Student: The target is a bacterial antibiotic biosynthesis monooxygenase: MFVVIFRAKVRSVDSEYSKVAARLRELAMGQFGCVDFQAITEGNNEIALSYWPNEASILEWKSHSEHVLAQQLGRERWYESYSVQVAEIIHEYHVAC

The starting minibinder is: SNNPLTKKELIAILTSTLEMIISLLAKVAAKGGEMTERERQSLEILLEMAREYAEEIEEKIKQ

Predicted complex (target, then binder):
């Protein structure tokens, strides 16, 4: 299991950003094999986590999503900066409290 | 934002959207043509995106 860790300092968020982001999340989960997604925003900081069964699925998703996001990012300048990390999950457990 | 996409930008995004549609349909055809509910929902999103971008391109051509 792999996790993609997206961290961004957000310059501005509008309704178009939210629409594009929601559509891309649904496509990642519905077409490209993303198995889970969670995001939080606090002030100008966003953290998004997506979970993937293998690296090949991440690369296929990235190749398509970059075309859409690159044009929108260039026009709207939604992010001041962002970083992406890809990590393999070595151990996992769940606690229901 | 009030910054509409240019014709060049719309063509690039529509092309990427159509590539995703083709990829989805090729996977469905390879497994015998039946769509899962998630595949159907993804296709619906992609078709709506493609229609929206195509309408914006048509609008710019009408100038």
């Amino acid at each position: 299991m792999f996790v993609v860790i997206f961290r961004a300092k957000v310059r501005s968020v509008d309704s178009e950003y939210s629409k594009v982001a929601a559509r891309l999340r649904e496509l990642a989960m519905g077409q490209f094999g993303c198995v889970d997604f969670q995001a939080i925003t606090e002030g100008n900081n966003e953290i998004a986590l997506s979970y993937w069964p293998n690296e090949a699925s991440i690369l296929e998703w990235k190749s398509h999503s970059e075309h859409v996001l690159a044009q929108q990012l260039g026009r709207e300048r939604w992010y001041e900066s962002y970083s992406v990390q890809v990590a393999e999950i070595i151990h996992e457990y769940h606690v229901a409290c | 934002s009030n910054n509409p996409l240019t014709k060049k930008e719309l063509i690039a995004i529509l092309t990427s959207t159509l590539e995703m549609i083709i990829s989805l349909l090729a996977k469905v055809a390879a497994k015998g043509g039946e769509m899962t509910e998630r595949e159907r929902q993804s296709l619906e999103i992609l078709l709506e995106m493609a229609r929206e971008y195509a309408e914006e391109i048509e609008e710019k051509i009408k100038q």

Tutor: Every structure and binding outcome here is a computational prediction, not a measurement.

Student: What happens with Ser16Leu and Lys31Arg in the binder?

Tutor: Ser16 hydrogen-bonds to the backbone of target His64 and touches His67, while Lys31 has no steady contact. The variant is a better predicted binder and becomes the parent sequence. Leu16 rests against target His64 and Val68, and binder Ala12 and Met20 gain contacts with target Gln72 and Trp61, respectively. Added hydrophobic packing probably helps, though neither mutation is tested alone.

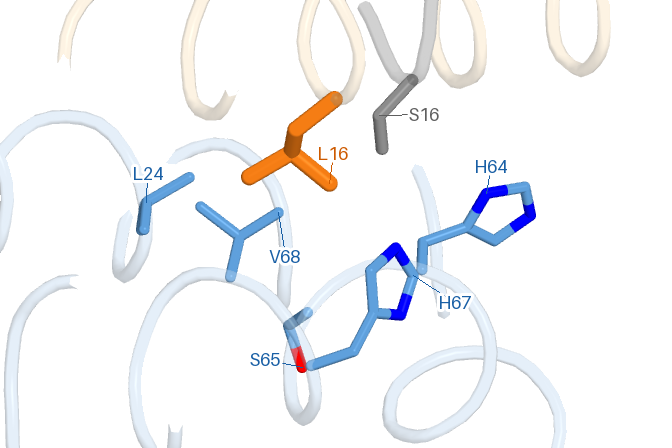
Ser16Leu is shown near target His64 and Val68, with the old side chain gray, the new one orange and target residues blue. Dashes in these pictures mark polar contacts in a single prediction; the text follows the consensus of the predictions, so the two can differ.

Student: What about Met20Leu with Ser42Thr?

Tutor: Met20 nestles against target Phe32, Trp61 and His64, its backbone hydrogen-bonding to Gln31. Ser42 grazes target Leu27, Gly30 and Gln31. This is a far poorer predicted binder, with no reliable placement on the target. Branched leucine may fit the aromatic cluster less well than flexible methionine, but threonine could also contribute.

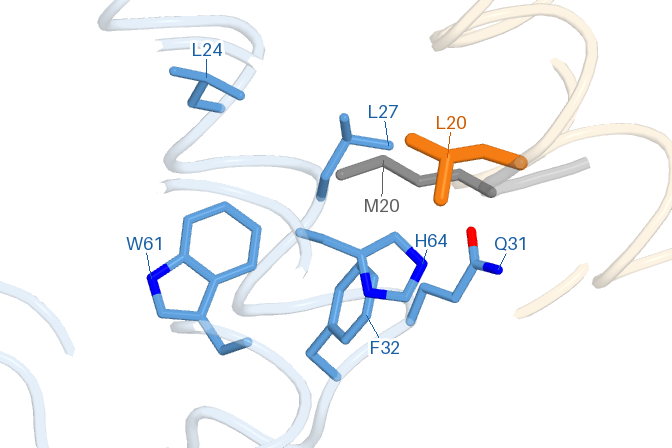
Met20Leu is shown among target Phe32, Trp61 and His64.

Student: And Ser1Leu with Asn3Trp?

Tutor: In the binder's opening loop, Ser1 brushes target Ser15, and Asn3 touches target Arg77 and makes a backbone hydrogen bond to it. The result is a much poorer predicted binder. Its docking is uncertain, perhaps because the bulky replacements disturb that loop.

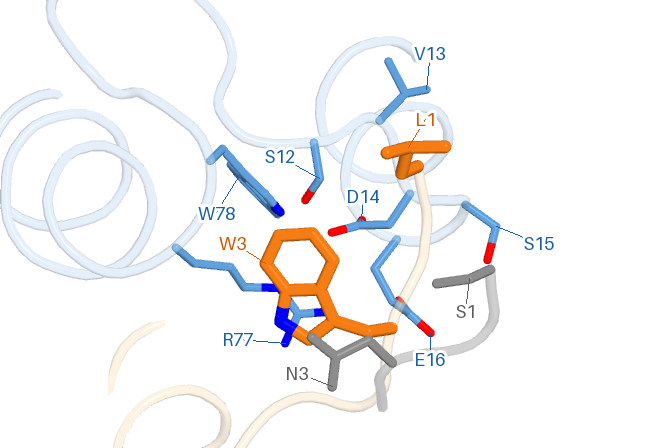
Ser1Leu and Asn3Trp are overlaid on the parent's pose near target Ser15 and Arg77.

Student: How do Ala12Phe and Ile13Leu fare?

Tutor: On the first helix, Ala12 touches target Gln72, and Ile13 meets target Val20. Together the mutations give a far poorer predicted binder. Phe12 adds target His67 and Val68, and Leu13 adds target Leu73, while binder Ile45 loses target Arg23. These contacts don't readily explain so large a decline.

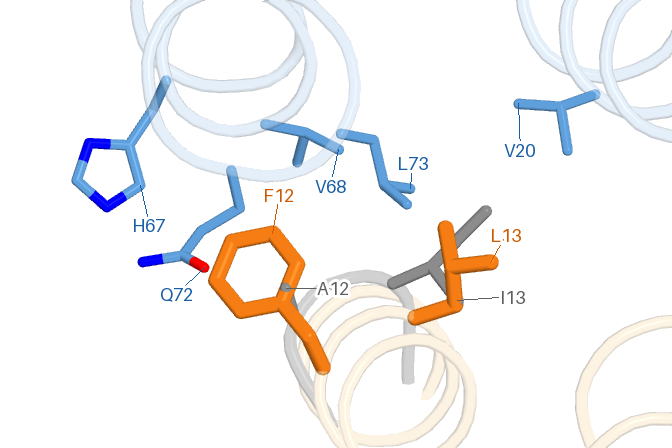
Ala12Phe and Ile13Leu appear with target Val20, His67, Val68, Gln72 and Leu73.

Student: What does Leu16Ala with Glu52Gly do?

Tutor: Leu16 contacts target His64 and Val68, while Glu52, on the second helix, forms salt bridges with target Lys19 and Arg23. This step yields a poorer predicted binder. Ala16 touches target Ser65, Glu66 and Leu69, and Gly52 has no steady partner. Lost charge pairing, a smaller hydrophobic side chain and glycine's weak helix preference could all matter.

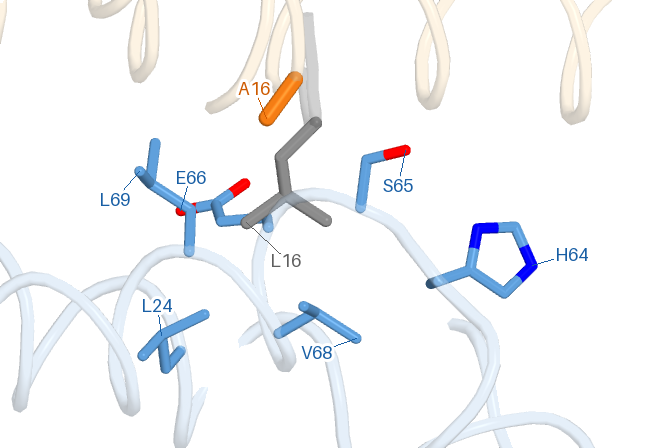
Leu16Ala is shown near target His64, Ser65, Glu66, Val68 and Leu69.

Student: And Lys27His with Leu46Arg?

Tutor: Lys27 makes a salt bridge to target Glu60, and Leu46 leans on target Leu27. The variant is a much poorer predicted binder and cannot be placed with confidence. Mostly neutral histidine probably weakens the charge pair, while arginine brings charge to a greasy contact.

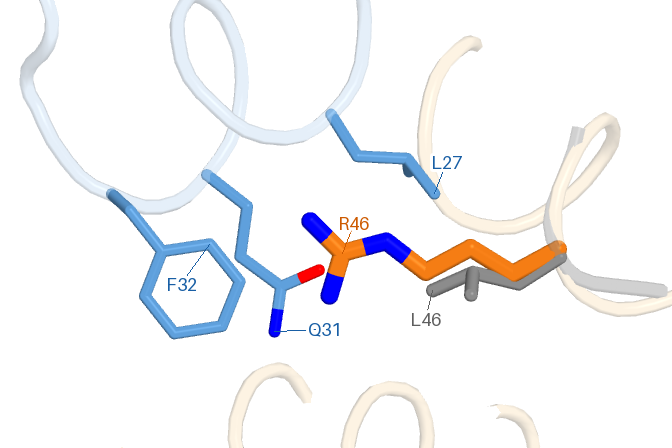
Leu46Arg is overlaid on the parent's pose beside target Leu27, Gln31 and Phe32.

Student: What about Pro4Asp and Glu9Ile?

Tutor: Both original residues engage target Arg77, Pro4 through a backbone hydrogen bond and Glu9 through a salt bridge. Glu9 also touches target Leu73. A far poorer predicted binder results, without a dependable bound structure. Isoleucine cannot supply the charge, and losing proline may loosen the loop.

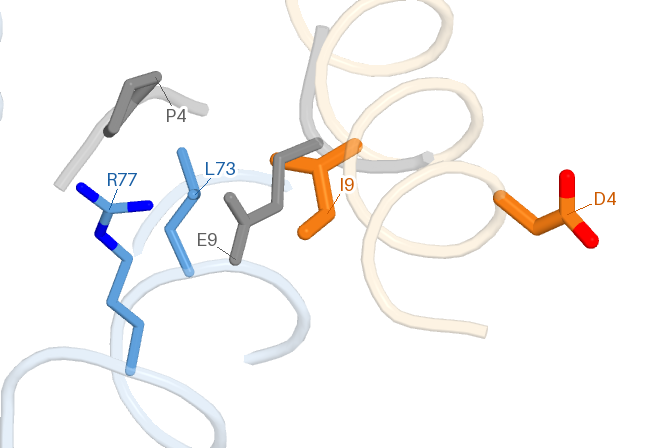
Pro4Asp and Glu9Ile are overlaid on the parent's pose near target Leu73 and Arg77.

Student: How about Arg38Glu with Leu46Met?

Tutor: Arg38 skims target Met29 and Gly30, and Leu46 contacts target Leu27. This pair makes a poorer predicted binder. Glu38 still skims Gly30 and Met46 keeps Leu27, but binder Met20, Leu24 and Lys27 lose target Trp61, Gln31 and Glu60, respectively. Changes on the second helix seem to shift the first.

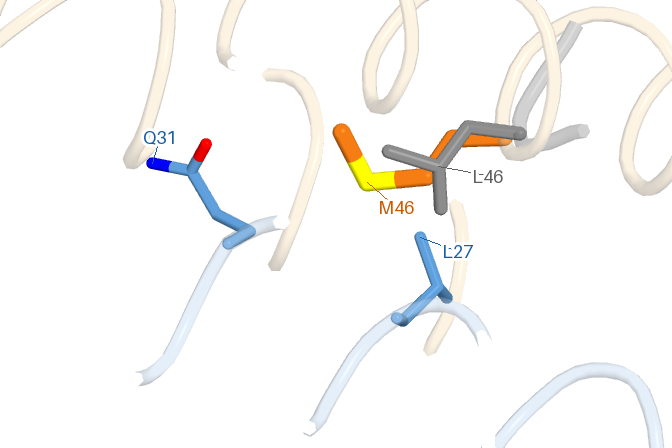
Leu46Met is shown beside target Leu27 and Gln31.

Student: What comes of Thr6Asp and Glu48Asp?

Tutor: Thr6 lightly touches target Arg77, and Glu48 forms a salt bridge with target Arg23. The variant is a poorer predicted binder. Asp6 stays peripheral and Asp48 loses the bridge, although binder Tyr53 gains a hydrogen bond to that arginine. Aspartate may be too short at position 48.

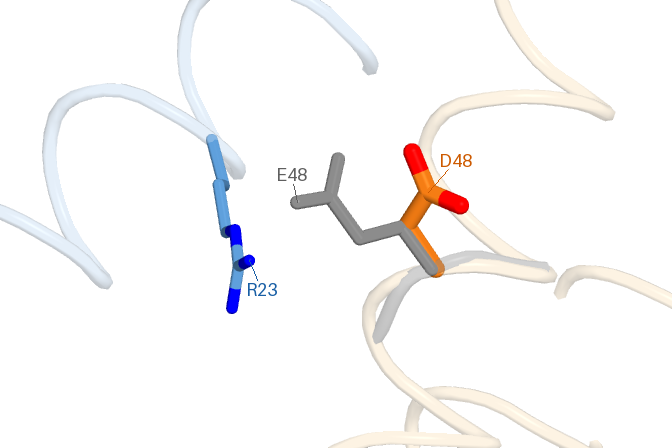
Glu48Asp is shown with target Arg23.

Student: And Glu19Val with Glu52Lys?

Tutor: Glu19 grazes target His64 and His67, while Glu52 pairs with target Lys19 and Arg23. This is a much poorer predicted binder, with no trustworthy docking. Lysine facing two positive residues probably causes repulsion, though valine's share is unknown.

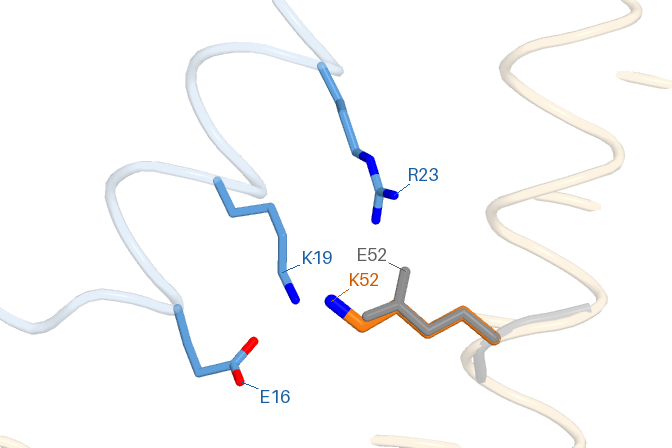
Glu52Lys is overlaid on the parent's pose near target Glu16, Lys19 and Arg23.

Student: What does Ser23Tyr do alone?

Tutor: Ser23 only just reaches target Gln31, Glu60 and His64. With tyrosine, the design is a poorer predicted binder. Tyr23 contacts target Phe32, Glu60 and His64, hydrogen-bonding to Glu60, and binder Arg38 gains a hydrogen bond to target Gly30's backbone. However, binder Leu16, Met20 and Lys27 lose His64, Phe32 and Glu60, respectively. The ring apparently takes over its neighbors' partners.

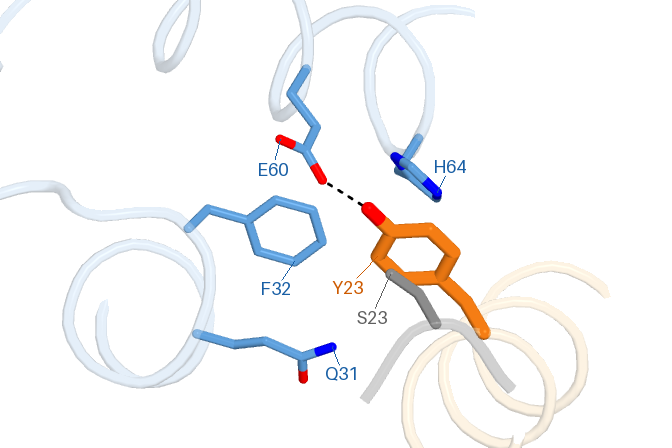
Ser23Tyr appears among target Gln31, Phe32, Glu60 and His64.

Student: How about Asn3Glu with Leu16Ala?

Tutor: Asn3 holds target Arg77, and Leu16 lies against target His64 and Val68. The outcome is a far poorer predicted binder, lacking a reliable placement. The earlier Leu16Ala variant suffers less, suggesting that Asn3Glu does harm, though neither step isolates a mutation.

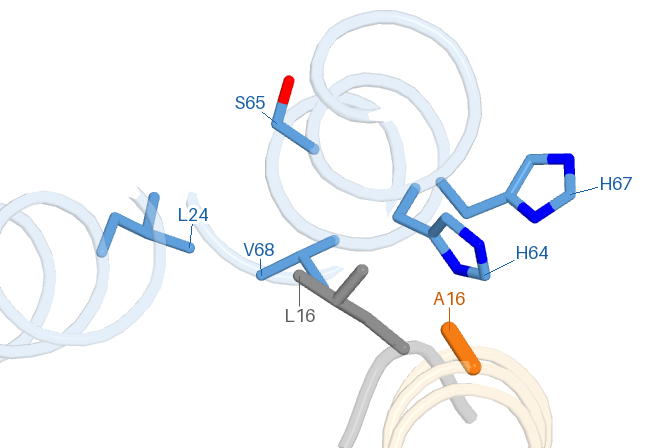
Leu16Ala is shown near target His64, His67 and Val68.

Student: What does Glu19Asp do alone?

Tutor: Glu19 has only glancing contact with target His64 and His67. This mutation gives a better predicted binder, now the parent sequence. Asp19 hydrogen-bonds to His64, which binder Leu16 stops touching. The shorter side chain probably positions its carboxylate better for the histidine.

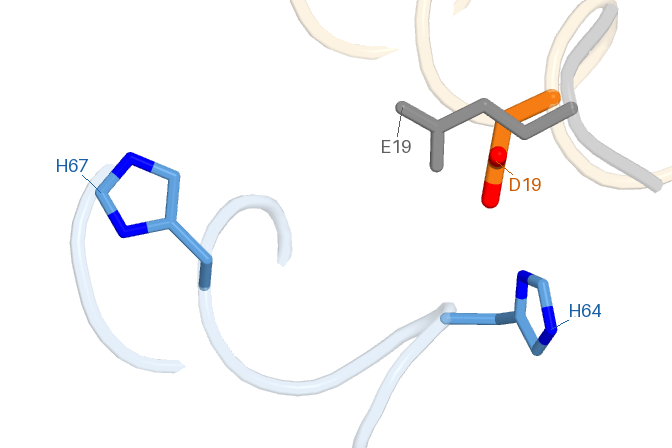
Glu19Asp is shown beside target His64 and His67.

Student: And Ala54Ser with Glu56Arg?

Tutor: Both sit on the second helix without steady target contacts. The variant is a better predicted binder and takes over as the parent sequence. Ser54 remains unengaged, but Arg56 forms a salt bridge with target Glu16, to which binder Tyr53 now hydrogen-bonds. These gains may outweigh the like charges now close together: Arg56 with target Lys19, and binder Glu52 with target Glu16. Binder Ala12 and Ile13 also lose target Gln72 and Val20, respectively. The two mutations' contributions cannot be separated.

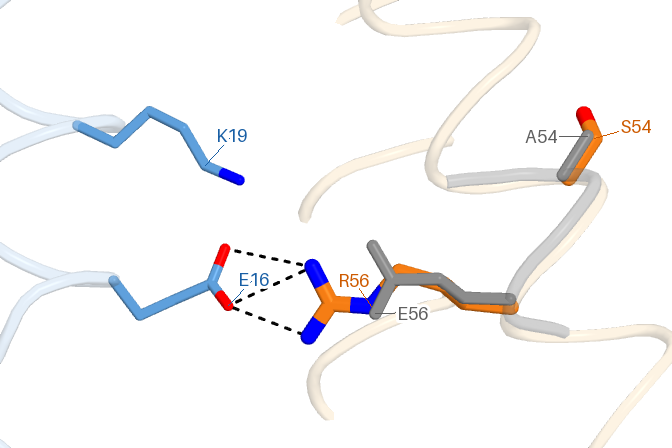
Ala54Ser and Glu56Arg appear with target Glu16 and Lys19.

Student: What about Tyr53Glu?

Tutor: Tyr53 makes that hydrogen bond to target Glu16. Replacing it produces a much poorer predicted binder, whose docking is uncertain. Glutamate removes the ring and probably repels Glu16.

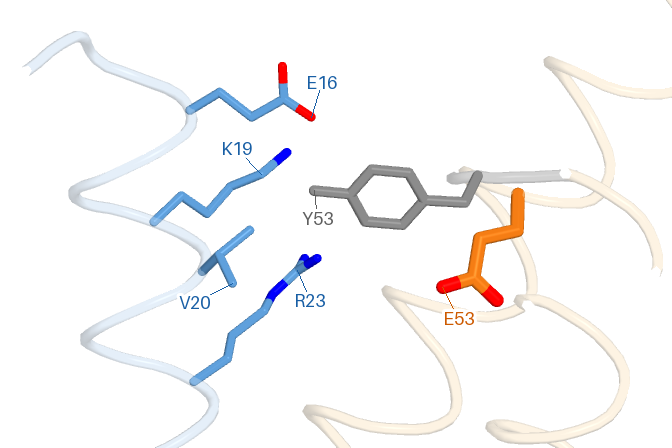
Tyr53Glu is overlaid on the parent's pose near target Glu16, Lys19, Val20 and Arg23.

Student: How do Glu9Trp and Ser42Tyr fare?

Tutor: Glu9 lies against target Leu73 and Arg77, pairing with the latter's charge, and Ser42 brushes target Leu27, Gly30 and Gln31. This is a far poorer predicted binder, with no dependable complex. Losing the salt bridge, crowding the interface with large rings, or both could explain it.

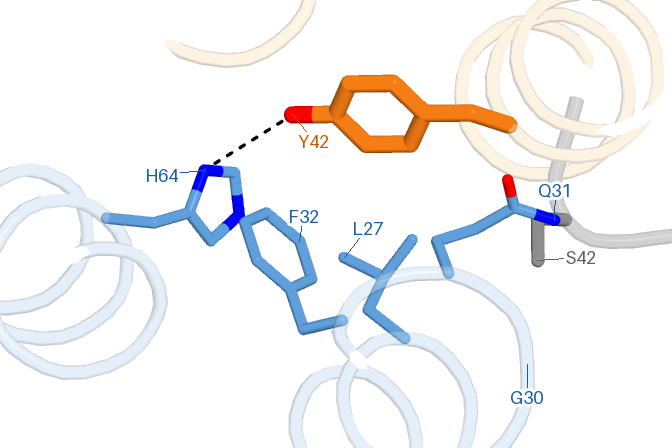
Ser42Tyr is shown near target Leu27, Gly30 and Gln31.

Student: And Leu16Pro with Glu44Arg?

Tutor: Leu16 now contacts target Ser65, Val68 and Leu69, while Glu44 has no steady partner. The step gives a poorer predicted binder. Pro16 keeps only Val68, Arg44 stays unengaged, and binder Met20 loses target Trp61 and Ser65. Proline may distort the first helix, though its effect isn't isolated.

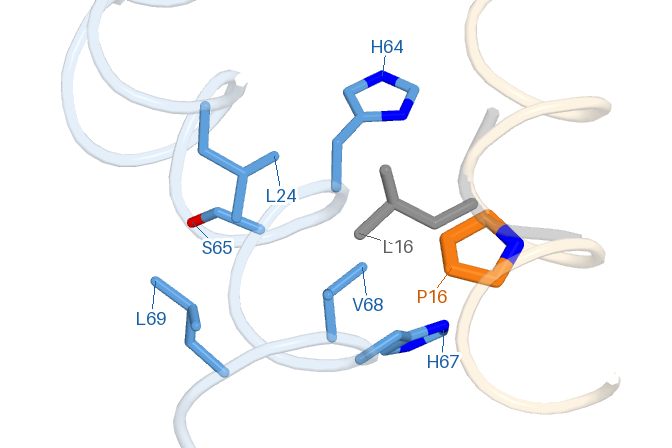
Leu16Pro is shown near target Ser65, Val68 and Leu69.

Student: Which design is best overall?

Tutor: It carries Ser16Leu, Glu19Asp, Lys31Arg, Ala54Ser and Glu56Arg, and is a far better predicted binder than the start, with a confidently modelled interface. Its sequence is: SNNPLTKKELIAILTLTLDMIISLLAKVAARGGEMTERERQSLEILLEMAREYSERIEEKIKQ

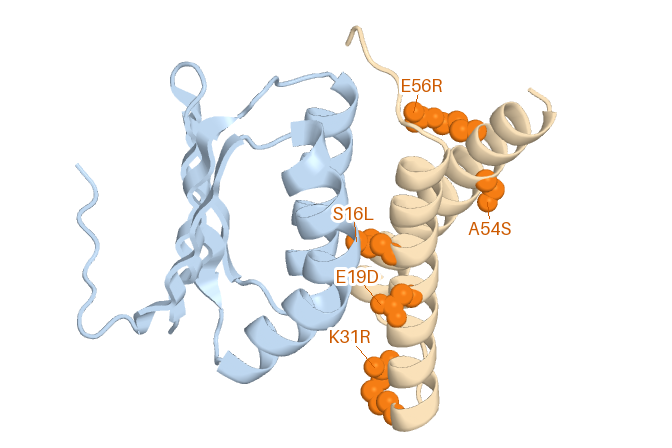
The final complex shows the target in pale blue and the binder in pale orange, with side chains changed from the start as orange spheres.

Student: What does this target want from a binder?

Tutor: The predictions favor a hydrophobic center. Binder Leu16 lies against target Val68 and Leu69, binder Met20 against target Phe32, Trp61 and His64, and binder Ile45 and Leu46 against target Leu27.

Around it, they favor polar side chains of matching charge and reach: Glu9 for target Arg77, Asp19 for target His64, Lys27 for target Glu60, Glu48 and Glu52 for the target's Lys19 and Arg23 patch, and Tyr53 and Arg56 for target Glu16. The opening loop's backbone also holds target Arg77. Single mutations support Asp19, Tyr53 and a small residue at binder position 23; the rest is inferred from paired mutations and contacts.

They argue against bulky additions at binder positions 3, 12, 23 and 42, alanine or proline at 16, and replacing Met20 or Leu46. They also disfavor removing or reversing the salt-bridging charges, shortening Glu48, and putting an acid at position 53, facing target Glu16.